# Interface mutations in a minibinder against a Pseudomonas peptidase

The target is a peptidase from Pseudomonas, and the sequence used here may represent a single domain of it. The binding site lies almost entirely on helices and mixes hydrophobic side chains with charged ones, many of them acidic.

Target sequence: MGLNKPEQDLKRDLQGVASDLKWSAVELLRVAERLSQAGNEADAQAVLRMCTVFHADEDRLTAYADEVKAGRIVRGKSG

The starting design is a 78-residue minibinder that meets this site with two helices.

Starting sequence: HRLVREIKMNEDEVKAPKALAAALKRILAKTNALAHKSPGIKELAEHIKDVIEFLEKKIVLAEKEIKKLKKELAAENN

All structures and changes in binding described here come from computation, not experiment. Each mutant is made from, and compared with, the running best, which is initially the starting design.

## L20→W / H47→V

Binder L20, in helix 1, rests against target S24, E27 and L28. Binder H47, in helix 2, touches target V53 and hydrogen-bonds to target D57. Predicted binding is far weaker, and no reliable complex emerges. Tryptophan may be too bulky and valine cannot keep the hydrogen bond, but their effects are not separable.

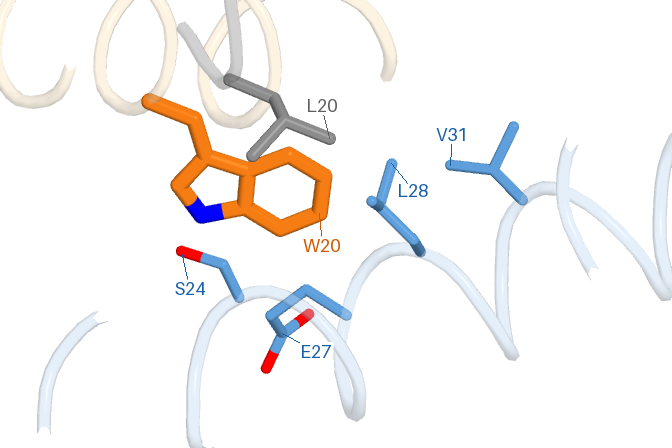
Binder L20→W beside target S24, E27, L28 and V31, with the old side chain gray, the new one orange and target residues blue. Dashes in these pictures mark polar contacts in a single prediction; the text follows the consensus of the predictions, so the two can differ.

## L44→R / K58→I

In helix 2, binder L44 contacts target L21, D57 and L61, while binder K58 forms a salt bridge with target D43. This mutant ranks far lower and cannot be placed on the target with confidence. One plausible cause is the long, charged arginine entering a partly hydrophobic site, although the second mutation may contribute.

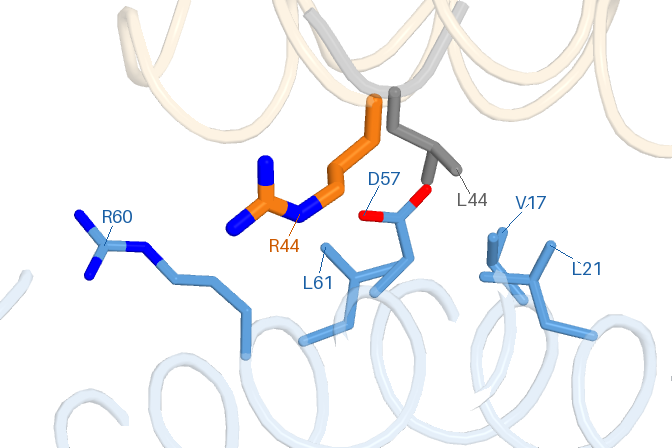
Binder L44→R among target V17, L21, D57, R60 and L61.

## F54→L

Binder F54, in helix 2, lies against target D43, V47 and M50. Leucine here is predicted to impair binding severely, leaving no dependable bound structure. Because leucine is also hydrophobic, this single mutation suggests that the site depends on the size or flat shape of the aromatic ring.

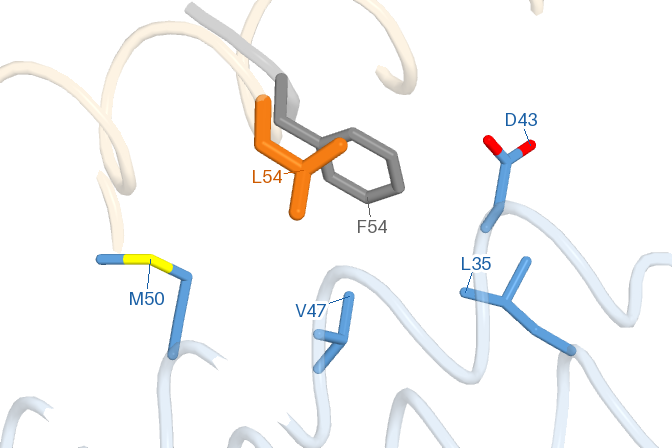
Binder F54→L near target L35, D43, V47 and M50.

## L34→F / F54→E

Binder L34, in helix 1, touches target D13, and binder F54 covers target D43, V47 and M50. The pair ranks far below the running best, with no trustworthy binding mode. Glutamate removes the ring and would put a negative charge beside target D43. That could be enough for the loss, so little can be inferred about L34→F.

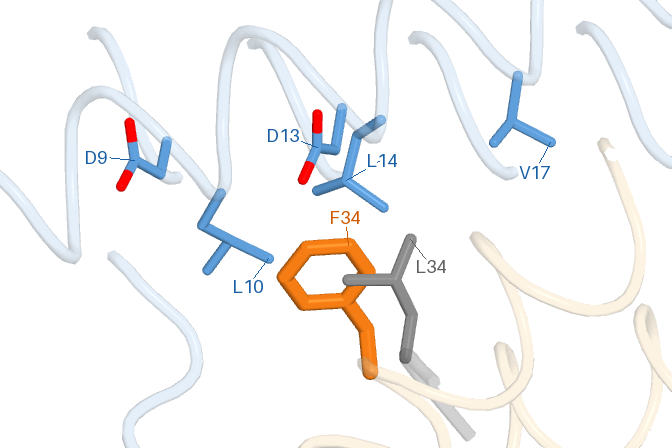
Binder L34→F with target D9, L10, D13, L14 and V17.

## E43→D / V51→K

On helix 2, binder E43 makes a salt bridge with target R60, and binder V51 sits among target L28, M50 and F54. Predicted binding is much weaker, and the binder's placement is uncertain. Burying lysine in a hydrophobic cluster is probably costly, and the shorter aspartate may also reach the arginine less easily.

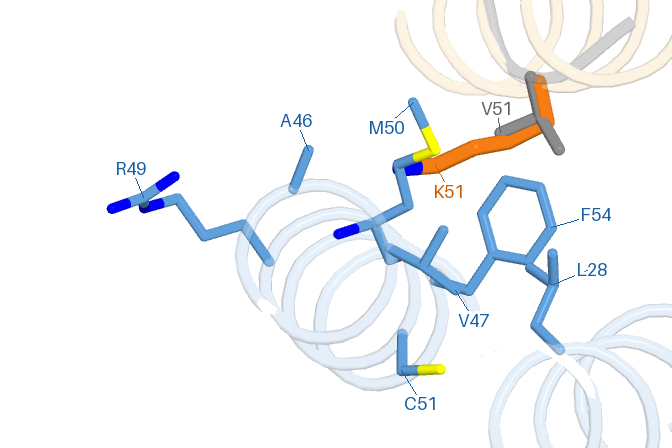
Binder V51→K, overlaid on the earlier design's pose, near target L28, V47, M50 and F54.

## K58→L

Binder K58, the salt-bridge partner of target D43, now changes alone. Predicted binding is essentially unchanged, and the starting design remains the running best. Leucine gives up the charge pair and contacts target L35 instead, so the hydrophobic contact may offset what is lost.

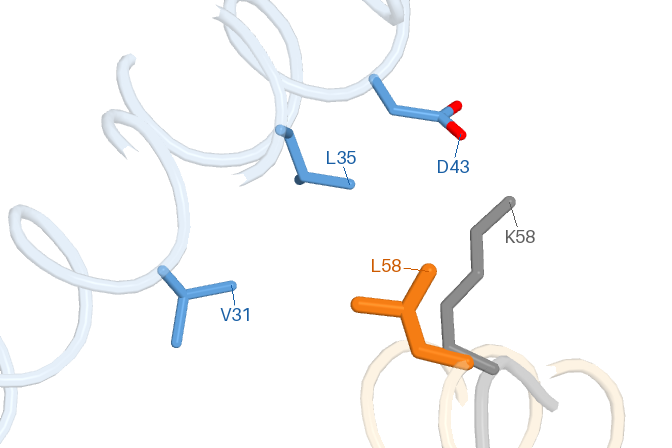
Binder K58→L beside target V31, L35 and D43.

## E13→F

Binder E13, in helix 1, has no consistent contact with the target. With phenylalanine here, predicted binding is far stronger, and this mutant becomes the running best. The ring settles against target L35, and binder K30 gains a contact with target V17. The likely benefit is an extension of the interface over hydrophobic surface that glutamate leaves unused.

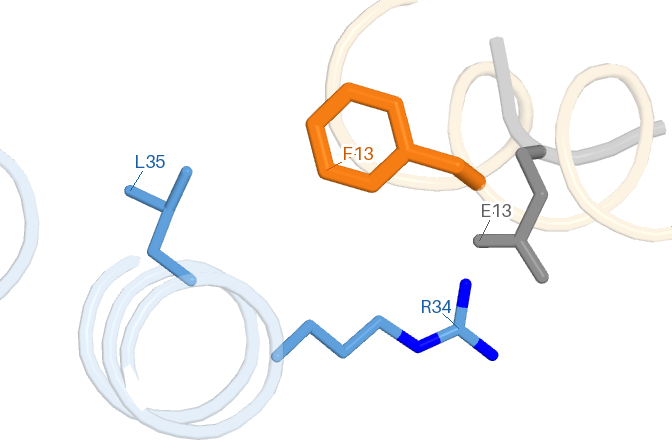
Binder E13→F next to target R34 and L35.

## F54→D / L55→Y

Binder F54 contacts target D43, V47 and M50, while its helix 2 neighbor L55 only grazes target L28. Together the mutations are predicted to impair binding greatly, and no credible complex results. As with the earlier replacements of binder F54, loss of the ring is a likely cause, perhaps worsened by repulsion from target D43. The effect of tyrosine is unresolved.

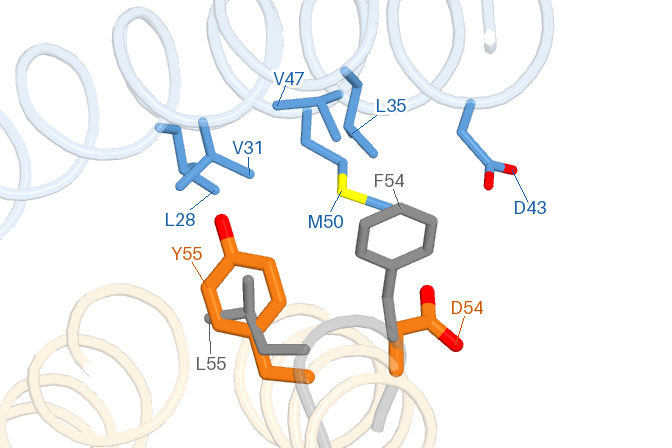
Binder F54→D / L55→Y, superimposed on the earlier design's pose, with target L28, V31, L35, D43, V47 and M50.

## L34→K / V51→W

In the running best, binder L34 touches target D13 and L14, and binder V51 fits among target L28, M50 and F54. The mutant ranks much lower and lacks a well-defined bound position. Tryptophan may overfill a space suited to valine, while lysine may pack less well against target L14.

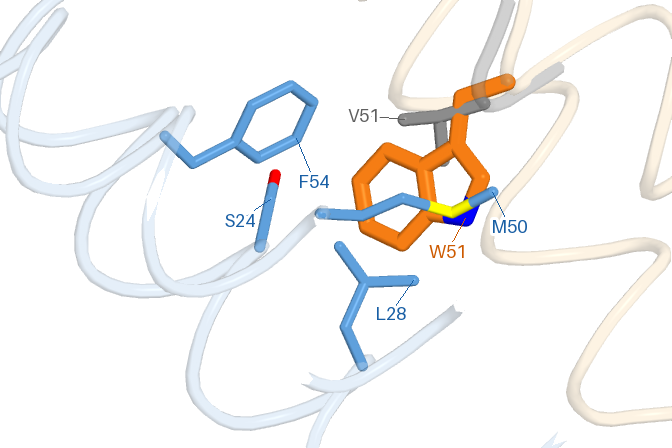
Binder V51→W, placed on the earlier design's pose, among target S24, L28, M50 and F54.

## L24→F / K58→H

Binder L24, in helix 1, contacts target F54, and binder K58 lies against target D43 in a salt bridge. Predicted binding is far weaker, although a complex is still modelled. Phenylalanine reaches target S24 and L28 as well as F54, histidine hydrogen-bonds to target D43, and binder G40 loses a backbone hydrogen bond to target R60. The larger ring may shift the helices despite its added contacts, but neither mutation is isolated.

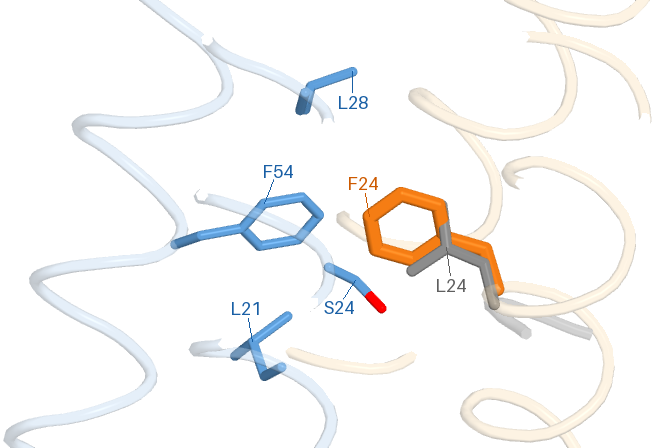
Binder L24→F facing target L21, S24, L28 and F54.

## L44→H / F54→P

Binder L44 rests on target D57 and L61, and binder F54 on target D43, V47 and M50. This combination ranks far lower, with no reliable docked arrangement. Proline removes the ring and probably distorts helix 2, which would mask any effect of the histidine.

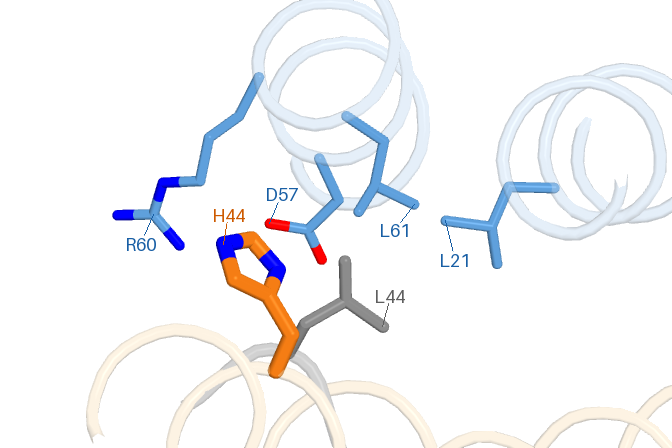
Binder L44→H, overlaid on the earlier design's pose, near target L21, D57, R60 and L61.

## L44→T / K58→E

Binder L44 contacts target D57 and L61, while binder K58 pairs with target D43. A large impairment of binding is predicted, and the complex is too uncertain to assign contacts. Reversing the charge could turn attraction to target D43 into repulsion. Threonine offers less hydrophobic surface than leucine, but this pair does not show whether that matters.

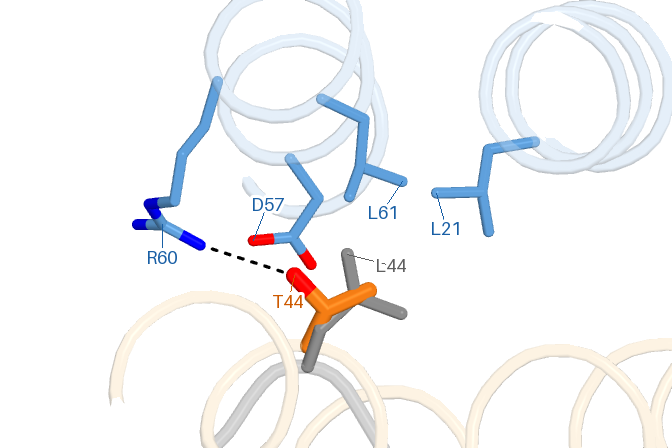
Binder L44→T with target L21, D57, R60 and L61.

## I41→E / E43→D

Early in helix 2, binder I41 leans on target Y64, and binder E43 forms its salt bridge with target R60. Predicted binding is much weaker, without a convincing bound structure. Glutamate may be a poor substitute for a hydrophobic contact. However, E43→D appears only in two unfavorable pairs, so it could share responsibility.

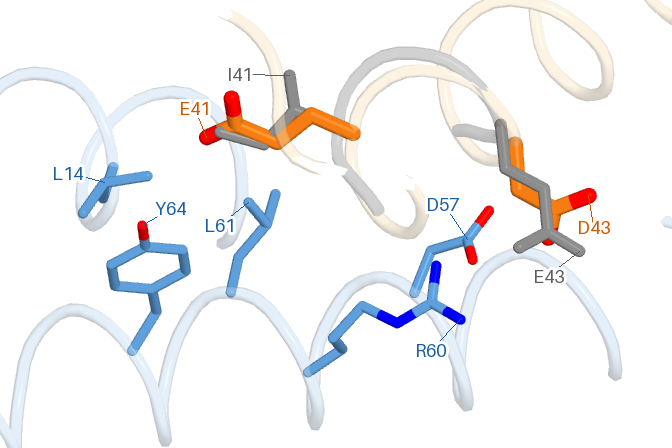
Binder I41→E / E43→D, superimposed on the earlier design's pose, with target L14, D57, R60, L61 and Y64.

## A16→D / L44→I

Binder A16, in helix 1, makes no stable target contact, whereas binder L44 touches target D57 and L61. The mutant ranks higher, and both mutations join E13→F in the running best. Isoleucine keeps the same partners, aspartate finds no lasting partner in this model, and the backbone hydrogen bond from binder G40 to target R60 disappears. These contacts do not explain the gain.

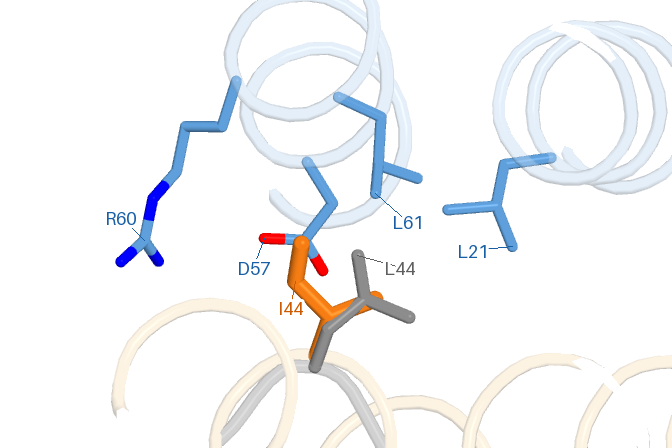
Binder L44→I beside target L21, D57, R60 and L61.

## L61→K

Binder L61 lies in helix 2 and has no persistent contact with the target. Lysine leaves predicted binding about the same and is not carried forward. It also makes no regular contact, consistent with a position outside the interface.

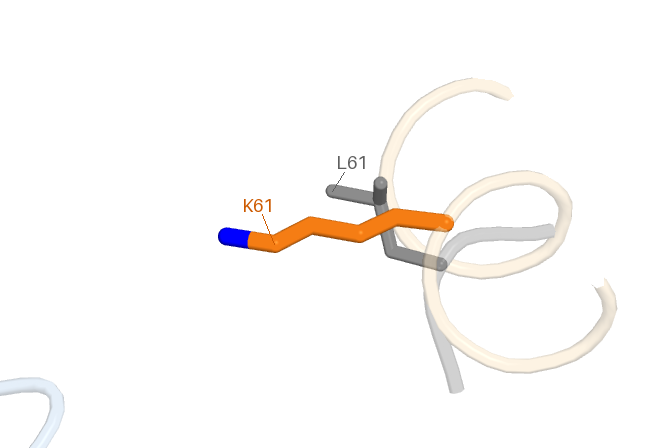
Binder L61→K, with no target residue close enough to be drawn.

## H47→Q

Binder H47 lies against target V53 and D57 and hydrogen-bonds to the latter. The mutant ranks about level with the running best, which is retained. Glutamine keeps only the contact with target V53, while binder I44 gains one with target R60. The histidine's hydrogen bond therefore appears dispensable in this background.

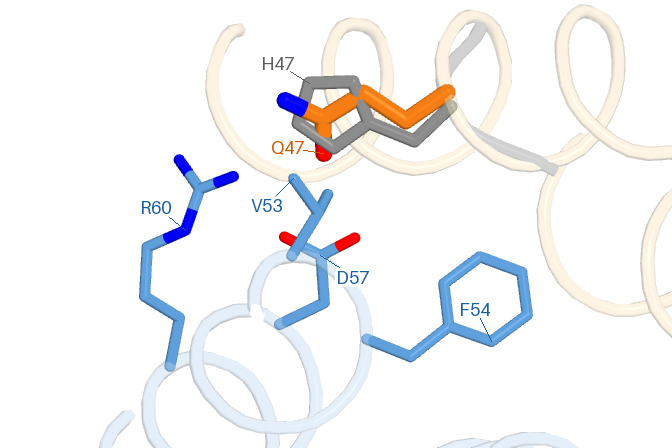
Binder H47→Q near target V53, F54, D57 and R60.

## I27→T / L61→K

Binder I27, in helix 1, rests against target D20, while binder L61 has no regular partner on the target. Predicted binding hardly changes, and the pair is not kept. Threonine preserves the contact with target D20 and adds a hydrogen bond, and lysine remains unengaged. The new bond may only repay the cost of taking polar groups out of water.

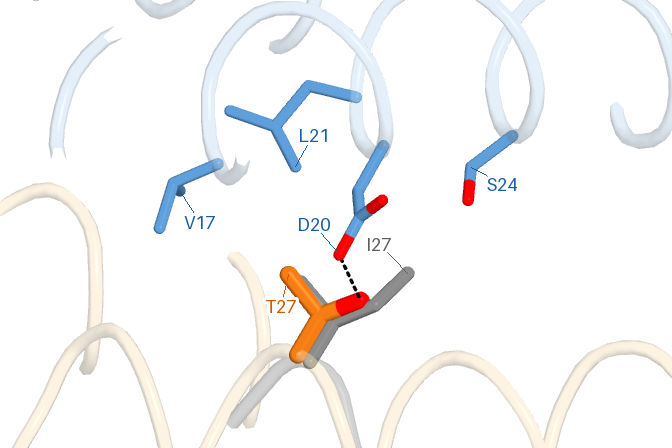
Binder I27→T with target V17, D20, L21 and S24.

## K37→L / I44→T

Binder K37, in helix 1, touches target L10, and binder I44 touches target D57 and L61. The ranking is about the same, so the running best stands. Leucine contacts target R75, threonine hydrogen-bonds to target D57, and binder I41 picks up target L61. Threonine thus seems tolerable here, pointing to K58→E as the likelier problem in L44→T / K58→E, although the backgrounds differ.

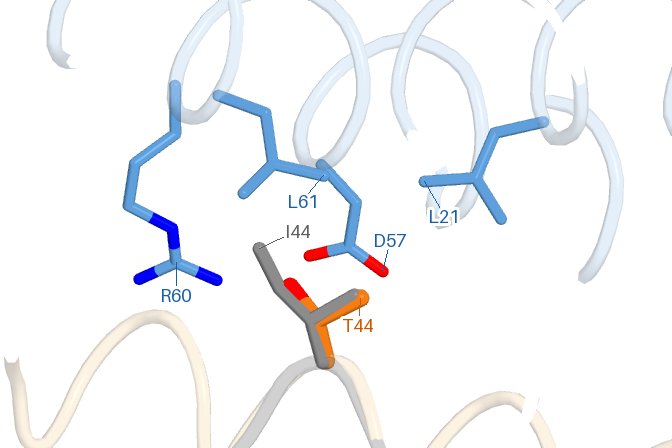
Binder I44→T among target L21, D57, R60 and L61.

## P17→T / I27→T

In helix 1, binder P17 only brushes target V31, and binder I27 contacts target D20. The pair is predicted to improve binding and becomes the running best. Binder T17 remains marginal against target V31, binder T27 hydrogen-bonds to target D20, and binder L55 now sits against target L28. Since I27→T gives no gain alongside L61→K, removing proline may help by relaxing the helix, but P17→T is never tested alone.

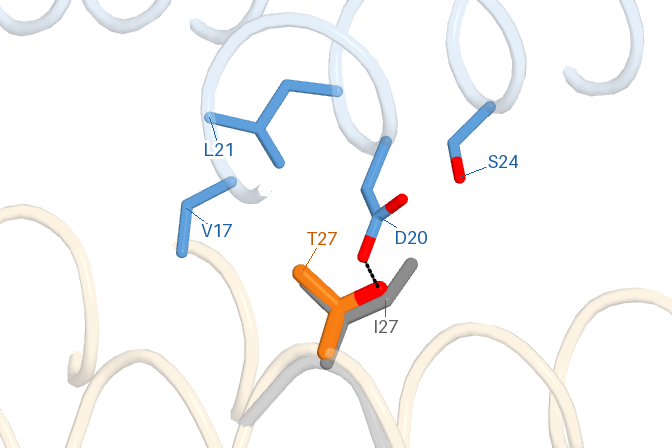
Binder I27→T beside target V17, D20, L21 and S24.

## E13→F / A16→D / P17→T / I27→T / L44→I

The best design overall carries these five mutations, and its predicted binding is far stronger than that of the starting design.

Final sequence: HRLVREIKMNEDFVKDTKALAAALKRTLAKTNALAHKSPGIKEIAEHIKDVIEFLEKKIVLAEKEIKKLKKELAAENN

Its interface is modelled with confidence. Binder F13 contacts target R34 and L35, and the backbone of binder G40 again hydrogen-bonds to target R60. Binder D16 forms a salt bridge with target R34, a contact not seen when that mutation first enters.

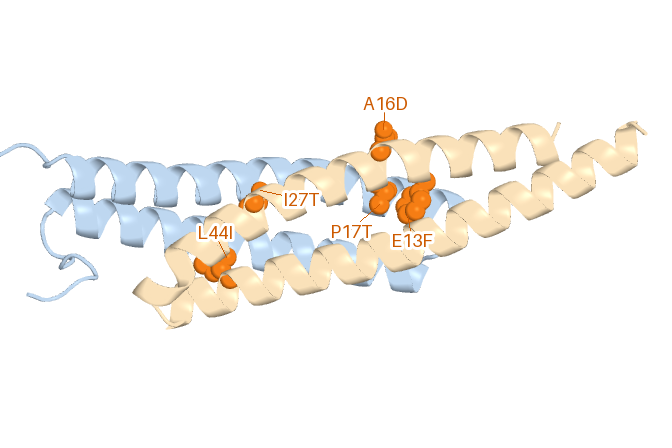
The whole final complex, with the target pale blue, the binder pale orange and side chains that differ from the start as orange spheres.

## What the predictions favor

The predictions favor a closely fitted hydrophobic core. Binder L20, L24, I48, V51 and L55 together cover target L21, L28, M50 and F54, while binder L34 and I41 reach target L14 and Y64. The clearest evidence, from single mutations, supports phenylalanine at two binder positions: 13, against target L35, and 54, against target V47 and M50, where even leucine is strongly disfavored.

Around this core, binder D16, K30, E43 and K58 complement the charges of target R34, D20, R60 and D43, respectively. Several binder positions facing target aspartates allow a choice: isoleucine or threonine at 27, leucine, isoleucine or threonine at 44, histidine or glutamine at 47, and lysine or leucine at 58. Binder D16 with I44, and T17 with T27, are favored as pairs.

The change most clearly to avoid is loss of the ring at binder position 54. With less certainty, because they occur only in paired mutations, the predictions also disfavor large aromatics at binder positions 20, 24 and 51, charged residues at 34, 41, 44 and 51, and an acidic side chain facing target D43.